# Designing a minibinder for a DUF5615 domain-containing protein

The target is a DUF5615 domain-containing protein: MKLLFDQNLSHRLVRALQDLFPDSLHVRHLGLAEADDLEIWNYAKERDLVIVTQDSDYPDWNKLRGAPPRIVWLRCGNASVDEIERKLRHAADRILSMRTQHDVEIVEVW

The starting binder is: SAEEVLAEEKKLLAERRAELRKLKEEAKAAGSPEERKRLRREWAKRLLELHKAILRYFAEERALEAQ

Predicted complex (target, then binder):
Amino acid sequence: MKLLFDQNLSHRLVRALQDLFPDSLHVRHLGLAEADDLEIWNYAKERDLVIVTQDSDYPDWNKLRGAPPRIVWLRCGNASVDEIERKLRHAADRILSMRTQHDVEIVEVW
Amino acid sequence: SAEEVLAEEKKLLAERRAELRKLKEEAKAAGSPEERKRLRREWAKRLLELHKAILRYFAEERALEAQ
Repeated sequence: MKLLFDQNLSHRLVRALQDLFPDSLHVRHLGLAEADDLEIWNYAKERDLVIVTQDSDYPDWNKLRGAPPRIVWLRCGNASVDEIERKLRHAADRILSMRTQHDVEIVEVW
Repeated sequence: SAEEVLAEEKKLLAERRAELRKLKEEAKAAGSPEERKRLRREWAKRLLELHKAILRYFAEERALEAQ
């Protein structure tokens, strides 16, 4: 399972979650920090990445276009990096199950 | 040392990201649709290479930390 963290999330999440998601990246690692949402969407689709985001743009795109890419949607508001890490760890089994549960296209993490 | 090798690799990755940014700007400024398409294809190829290099770097970093 390869996650792609959007620009609004800390790039430190990549290292913090390496034990669960070792092939994950942040958009800044790819030089995509200023890329359009469509460009990121298309790259994630092409490279089989799961987009992790806090806003509704990618979930809305999923409703219109369908997976891939699948989405992890953080619904927790203003949270520290440590809080986001803990929430993603708690949700890890649900996130990982998207590989086998093809009808699950968005995992919401509160 | 292994730490010095990783630091040099990280520096090379940053240089590659800067080159990709420049290539994308060149594509935006291209004088013809054909040249823009060629530059966008080159950009996409190098982005995939950078992606792979980043994953190798993270794997090497993890291996060093496990020791």

Every structure and binding outcome described here is computed rather than measured.

## Leu47Gln, Leu55Phe and Glu65His

Is the mutant with Leu47Gln, Leu55Phe and Glu65His predicted to bind more strongly or more weakly than the start?

Far more weakly, so the start remains the running best. There, binder Leu47 rests against target Leu30 and Tyr43, Leu55 against target Asp23 and Leu25, and Glu65 forms a salt bridge with target Arg15. The mutant cannot be placed reliably. Polar glutamine may suit a greasy patch poorly, but no change is tested alone.

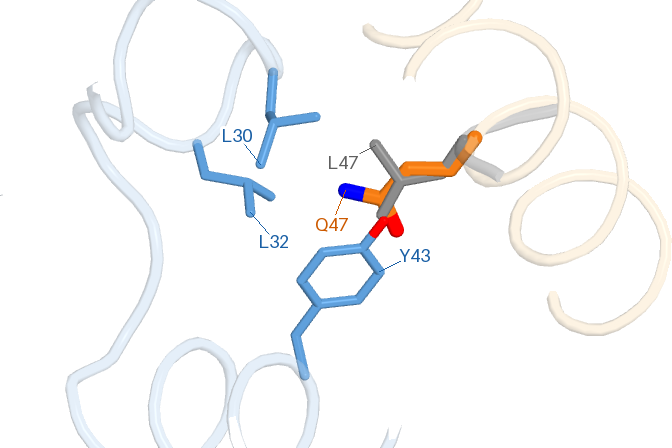
Leu47Gln is overlaid on the earlier pose, with the old side chain gray, the new one orange, and target Leu30, Leu32 and Tyr43 blue. The close-ups each come from a single predicted structure, whose polar contacts are dashed; a bond that most other predictions lack is treated as absent in the text.

## Arg17Lys, Lys24Tyr and Leu55Phe

How would binding shift if the binder took on Arg17Lys, Lys24Tyr and Leu55Phe?

It is predicted to weaken greatly, and no trustworthy complex emerges. Binder Arg17 normally hydrogen-bonds to the backbone of target His29 and lies along target His29, Leu30 and Gly31. Lysine keeps the charge but lacks arginine's flat, branched tip. Tyrosine cannot reproduce the Lys24 salt bridge to target Glu39, and Phe55 may crowd target Leu25.

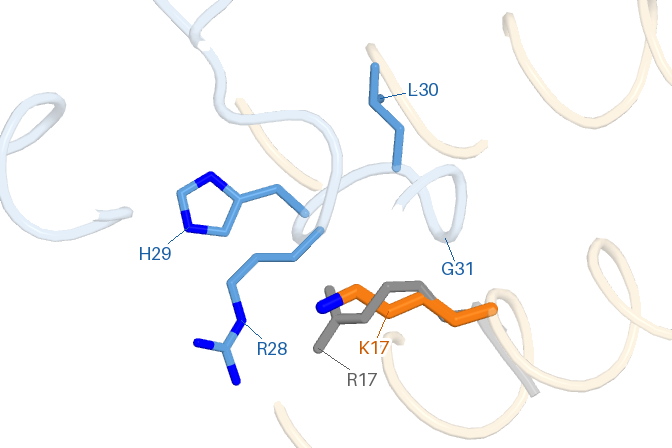
Arg17Lys is shown beside target Arg28, His29, Leu30 and Gly31.

## Ala14Asp, Glu19His and Tyr57His

How would Ala14Asp, Glu19His and Tyr57His change the binder's engagement with the target?

They strengthen predicted engagement, and this mutant becomes the running best. None of these positions consistently touches the target before or after, so the contacts do not explain the gain.

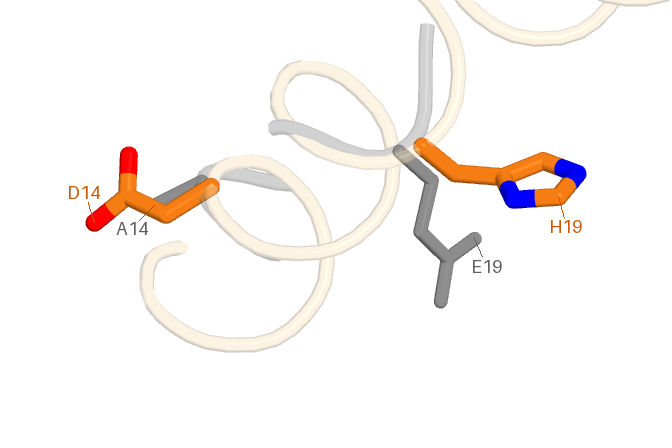
Ala14Asp and Glu19His are shown with no target residue close enough to draw.

## Ile54Val

Might the Ile54Val mutant be expected to bind more poorly?

No; better binding is expected, and Val54 joins the running best. The shorter side chain still meets target Leu25 and His29 but no longer reaches target Leu30, while binder Arg17 gains a hydrogen bond to the backbone of target Arg28. Trimming this side chain may let the helices settle more comfortably.

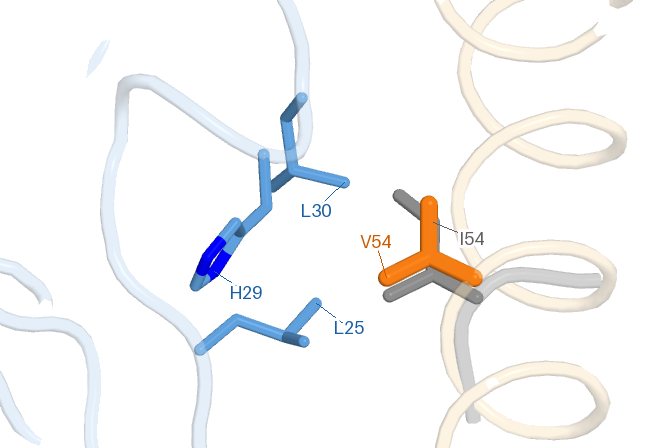
Ile54Val is shown with target Leu25, His29 and Leu30.

## Lys24Met, Leu47Met and Arg62Asn

Would Lys24Met, Leu47Met and Arg62Asn strengthen the binder's grip?

No, the modelled grip is much weaker. Binder Met24 touches target Glu39 without pairing with its charge, Met47 extends to target Leu32, and Asn62 hydrogen-bonds to target Gln18 but lacks arginine's bond to the backbone of target Pro22. Binder His51 also stops nestling against target Tyr43. The losses seem to outweigh new salt bridges from binder Lys28 to target Asp36 and Glu39.

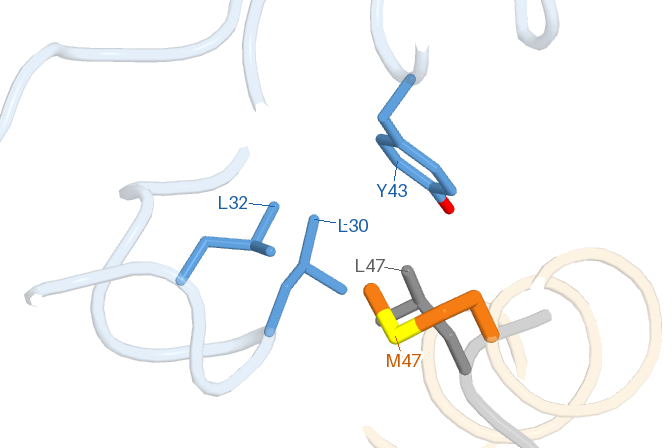
Leu47Met is shown with target Leu30, Leu32 and Tyr43.

## Arg17Leu, Leu47Val and Glu61Tyr

How is the thermodynamic favourability of binding affected by Arg17Leu, Leu47Val and Glu61Tyr?

It is predicted to fall steeply, leaving the binder's position uncertain. Leucine cannot make arginine's hydrogen bonds to the target backbone at Arg28 and His29, and Val47 may be too short for target Leu30 and Tyr43. Binder Glu61 only grazes target Arg15, so it seems a lesser loss.

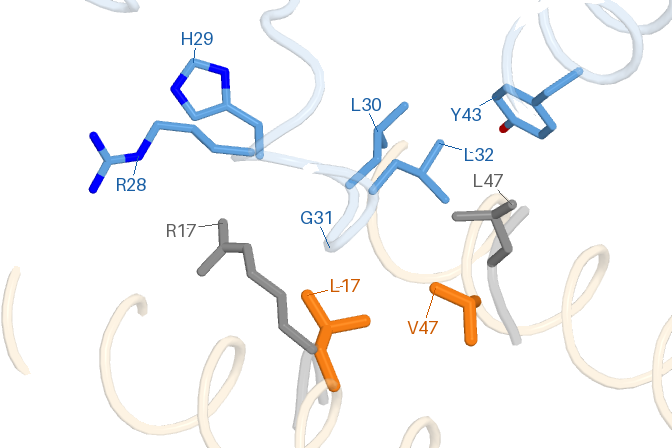
Arg17Leu and Leu47Val are overlaid on the earlier pose near target Arg28 through Leu32 and Tyr43.

## Lys24Arg, Leu47Met and Val54Ile

Which word fits binding with Lys24Arg, Leu47Met and Val54Ile: stronger or weaker?

Weaker, by prediction. Binder Arg24 keeps the salt bridge to target Glu39 and reaches target Ala35, while Met47 keeps leucine's partners. Ile54 regains target Leu30, and binder Arg17 loses its bond to target Arg28. This reverses the earlier step to valine, which plausibly explains at least part of the decline.

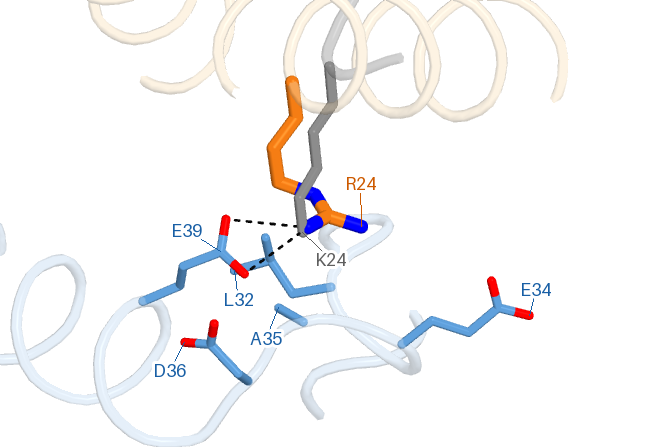
Lys24Arg is shown with target Leu32, Glu34, Ala35, Asp36 and Glu39.

## Leu12Glu

How would binding shift if the binder took on Leu12Glu?

It is predicted to stay about the same, and the change is not kept. Neither side chain makes lasting contact with the target from this spot on the first helix, which probably explains why the added charge matters little.

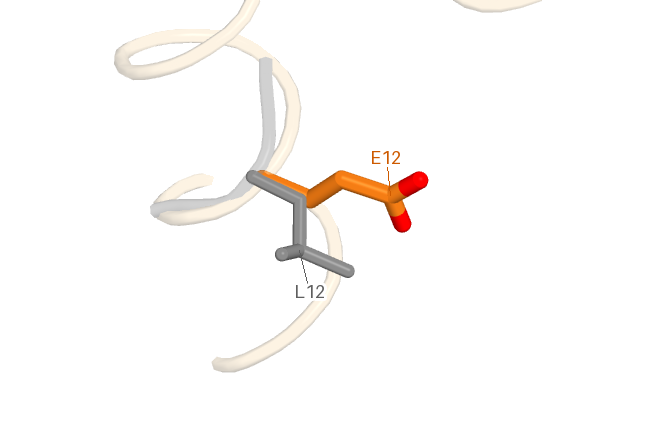
Leu12Glu is shown with no target residue close enough to draw.

## Arg17His, Leu55Ile and Glu65Tyr

How would Arg17His, Leu55Ile and Glu65Tyr change engagement with the target?

They greatly weaken computed engagement, and the mutant finds no dependable placement. Histidine may be too short to reach the target backbone as Arg17 does. Ile55 alters the shape facing target Asp23 and Leu25, and Tyr65 lacks the charge that pairs with target Arg15. Their effects cannot be separated.

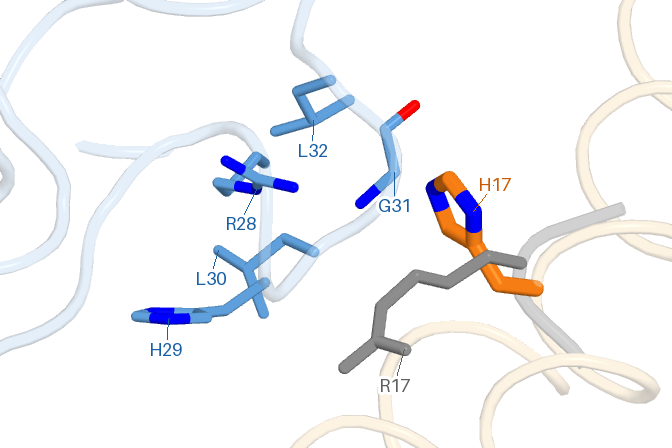
Arg17His is overlaid on the earlier pose beside target Arg28 through Leu32.

## Leu20Ser, Leu48Asp and His51Ile

Might the mutant with Leu20Ser, Leu48Asp and His51Ile be expected to bind more poorly?

Yes, poorer binding is expected. Binder Ser20, like leucine, only brushes target Leu30. Asp48 gains a salt bridge to target Arg47 and hydrogen bonding to target Tyr43, but Ile51 gives up histidine's hydrogen bond to that tyrosine and its contact with target Leu49. The new polar links may not repay the loss of a well-fitted histidine.

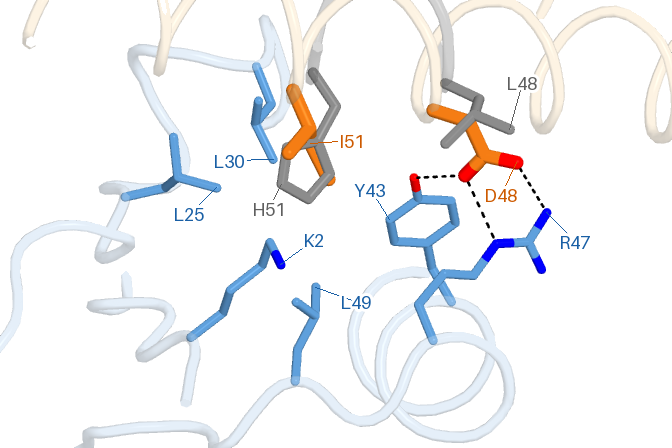
His51Ile and Leu48Asp are shown with target Leu25, Leu30, Tyr43, Arg47 and Leu49.

## Arg21Tyr, Val54Met and Glu65Leu

Would Arg21Tyr, Val54Met and Glu65Leu strengthen the binder's grip?

No, predicted binding stays roughly where it is, and the running best stands. Binder Tyr21 hydrogen-bonds to the backbone of target Gly31, and Met54 meets target Leu25 and His29 as valine does. Leu65 drops the salt bridge to target Arg15, but binder Glu61 takes it over, so gains and losses may cancel.

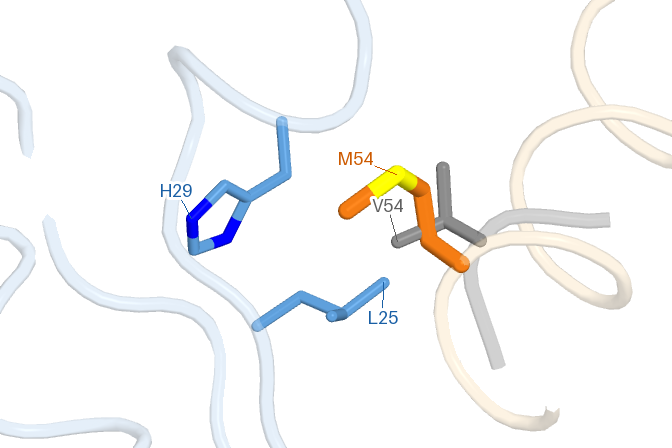
Val54Met is shown with target Leu25 and His29.

## Lys10Glu, Trp43Tyr and Leu50Ile

How is the favourability of binding affected by Lys10Glu, Trp43Tyr and Leu50Ile?

It is predicted to rise, and all three changes enter the running best. Binder Trp43 leans on target Leu32, whereas the new tyrosine lies against target Glu39 and hydrogen-bonds to it, a natural pairing of hydroxyl and carboxylate. Binder Leu47 now covers target Leu32. Ile50 keeps the contact with target Leu30, and position 10 stays off the interface. The new hydrogen bond is a plausible contributor, though no mutant isolates it.

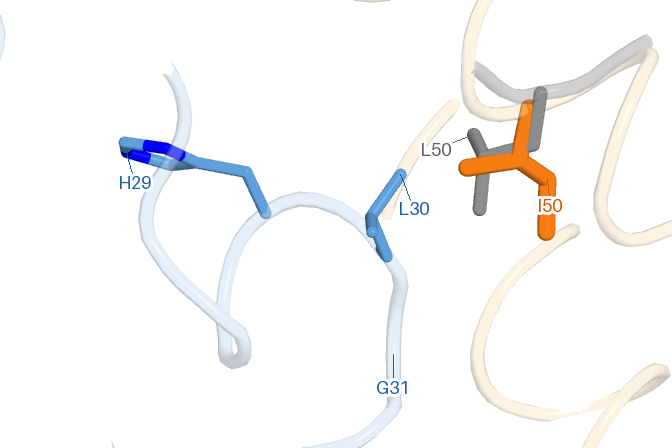
Leu50Ile is shown with target His29, Leu30 and Gly31.

## Arg17Tyr, Ile50Val and Phe58Leu

Is binding stronger or weaker with Arg17Tyr, Ile50Val and Phe58Leu?

Much weaker in the prediction, with no credible bound arrangement. The mutant removes the arginine that bonds to the backbone of target His29. It also shrinks binder Ile50, which covers target Leu30, and Phe58, which covers target Val14 and His29. Polar anchoring and nonpolar fit may both suffer.

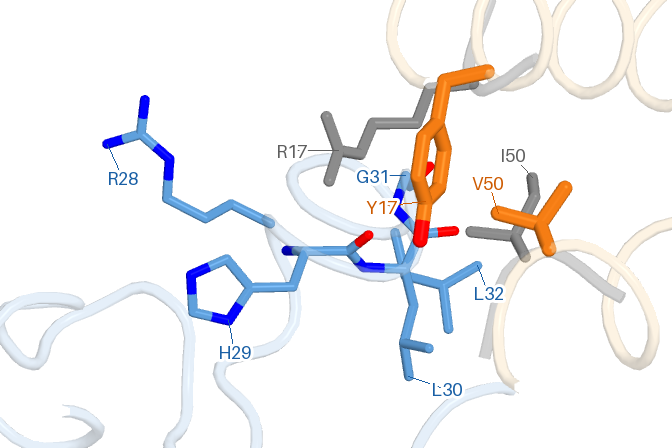
Arg17Tyr and Ile50Val are overlaid on the earlier pose near target Arg28 through Leu32.

## Arg62Leu

How would binding shift if the binder took on Arg62Leu?

Little shift is predicted, so Arg62 stays. In the running best, this arginine simply rests on target Gln18. Leucine does the same and also touches target Arg15, suggesting that positive charge is dispensable here.

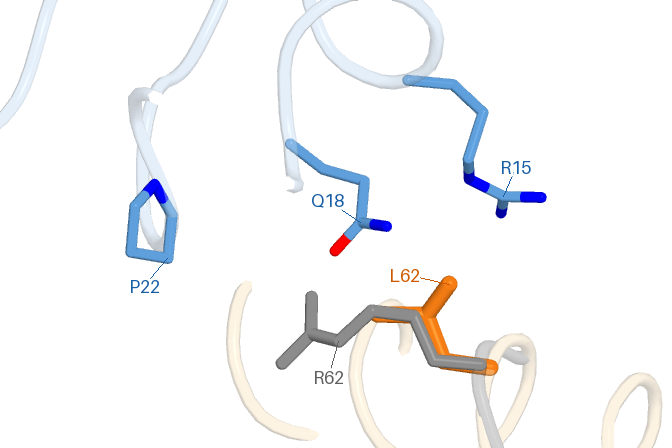
Arg62Leu is shown with target Arg15, Gln18 and Pro22.

## Glu65Ala

How would Glu65Ala change engagement with the target?

It leaves modelled engagement about unchanged and is not adopted. The salt bridge to target Arg15 disappears, while binder Phe58 gains contact with target Leu25. A charge pair near the helix end is probably exposed to water and may contribute little.

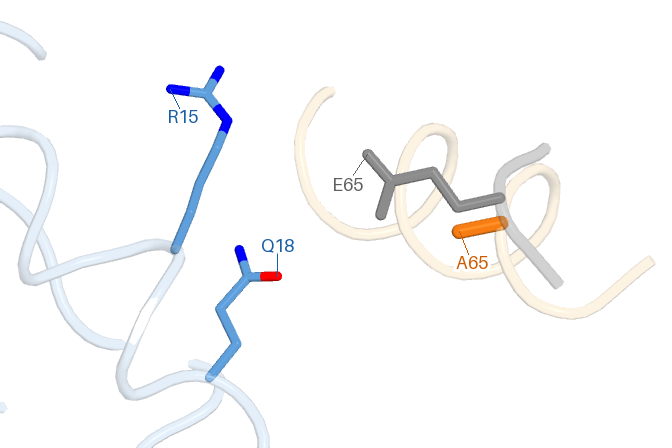
Glu65Ala is shown with target Arg15 and Gln18.

## Leu48Asn, Ile50Val and His51Ser

Might the mutant with Leu48Asn, Ile50Val and His51Ser be expected to bind more poorly?

Yes, far poorer binding is expected. Binder Asn48 scarcely reaches target Arg47, and Val50 leaves target Leu30 and only skims target His29. Ser51 still hydrogen-bonds to target Tyr43 but loses the ring's close fit against target Leu25, Leu30, Tyr43, Arg47 and Leu49. The hydrogen bond apparently cannot make up for a hollowed-out centre.

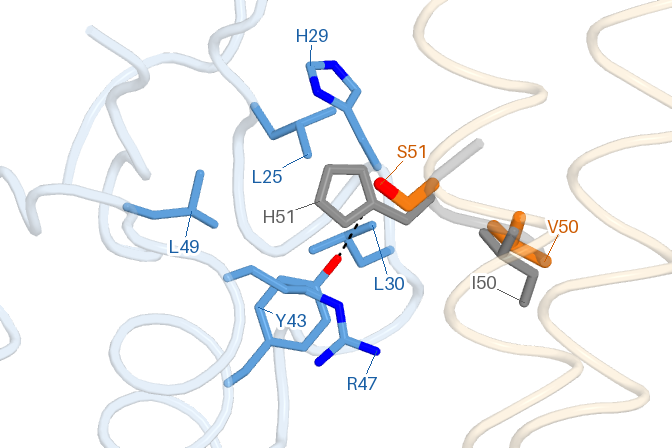
His51Ser and Ile50Val are shown with target Leu25, His29, Leu30, Tyr43, Arg47 and Leu49.

## Leu20Tyr

Would Leu20Tyr strengthen the binder's grip?

No, it weakens the predicted grip. Binder Leu20 has only glancing contact, whereas Tyr20 presses on target Leu32 and hydrogen-bonds to target Glu39. The binder's Tyr43, however, loses its hold on that same glutamate. The new tyrosine seems to displace an existing interaction.

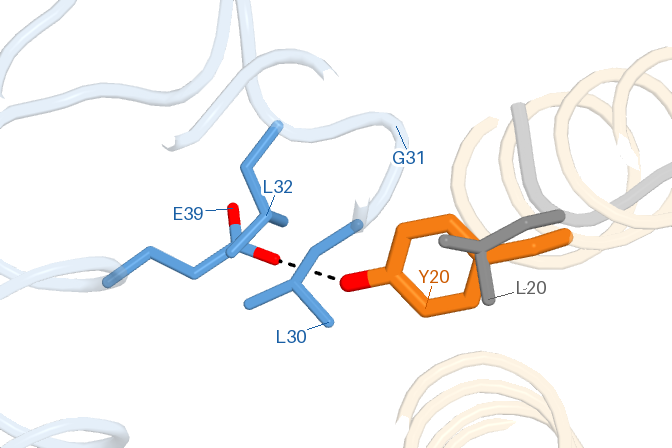
Leu20Tyr is shown with target Leu30, Gly31, Leu32 and Glu39.

## Arg17Ser, Lys24Arg and His51Asp

How is the favourability of binding affected by Arg17Ser, Lys24Arg and His51Asp?

It is computed to drop sharply, and the binder cannot be positioned with confidence. Serine lacks arginine's reach toward target His29, and Asp51 would put a negative charge among target Leu25, Leu30 and Leu49. Arg24, which can still pair with target Glu39, seems less suspect.

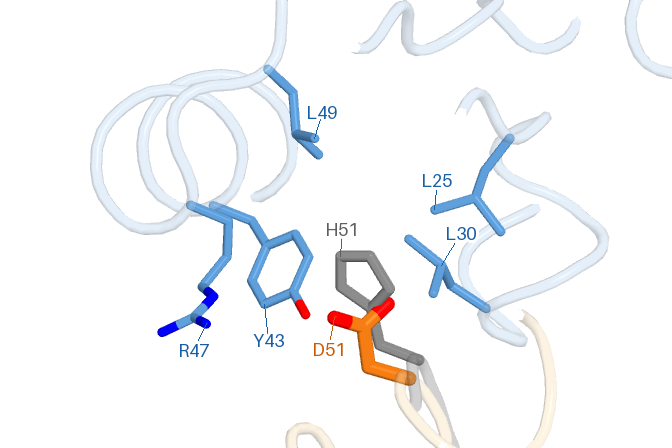
His51Asp is overlaid on the earlier pose among target Leu25, Leu30, Tyr43, Arg47 and Leu49.

## Arg17Tyr, Leu48Lys and Phe58Trp

Which describes binding with Arg17Tyr, Leu48Lys and Phe58Trp: stronger or weaker?

Far weaker, as predicted, and the modelled complex is unreliable. Besides removing Arg17, the mutant sets a lysine where Leu48 touches the positively charged target Arg47, and enlarges the ring facing target Val14 and His29. Lost anchoring, repulsion and crowding could each contribute.

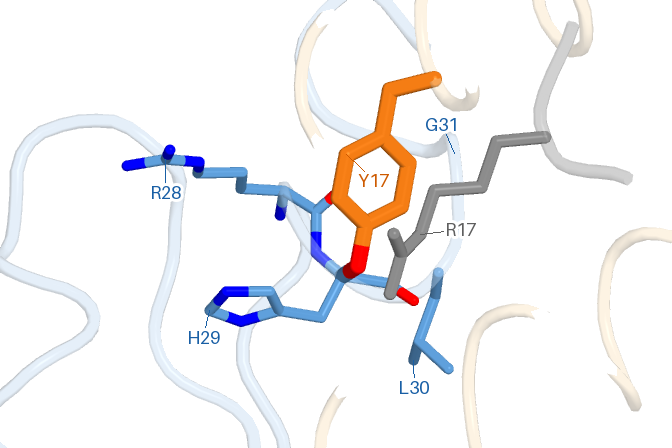
Arg17Tyr is shown with target Arg28, His29, Leu30 and Gly31.

## What this target wants from a binder

The overall best design carries Lys10Glu, Ala14Asp, Glu19His, Trp43Tyr, Leu50Ile, Ile54Val and Tyr57His, and is predicted to bind far better than the start.

Its sequence is: SAEEVLAEEEKLLDERRAHLRKLKEEAKAAGSPEERKRLRREYAKRLLEIHKAVLRHFAEERALEAQ

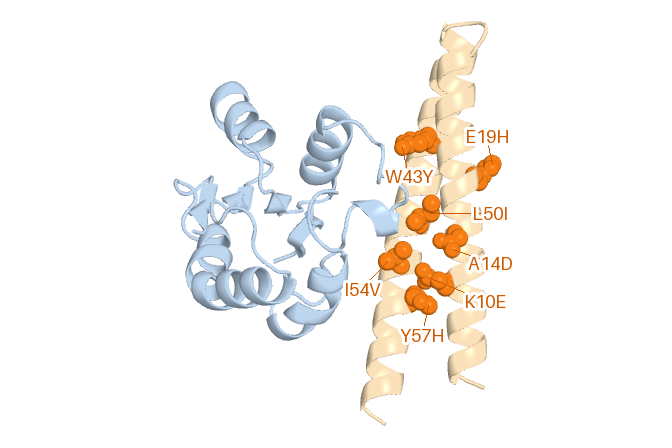
The whole final complex is shown with the target pale blue, the binder pale orange, and side chains that differ from the start as orange spheres.

The predictions favor a closely fitted, mostly nonpolar face on the binder's second helix. Leu47 and Ile50 cover target Leu30, Leu48 lies along target Arg47, Leu55 meets target Leu25, and Phe58 covers target Val14 and His29. At the centre, binder His51 both fills space and hydrogen-bonds to target Tyr43. At position 54, valine fares better than isoleucine, and methionine appears tolerated.

Around this face, they favor binder Arg17 against the backbone of target His29, with Lys24 and the binder's Tyr43 pairing with target Glu39. Every mutant lacking Arg17 has far weaker predicted binding, although each carries other changes too. Binder positions 12, 62 and 65 accept the single changes tried.

The predictions argue against replacing Arg17, shrinking Ile50 and His51 together, putting charge in the central patch, or adding a residue that competes for target Glu39. Most of these warnings rest on combined changes, so they apply more firmly to a region than to any one side chain.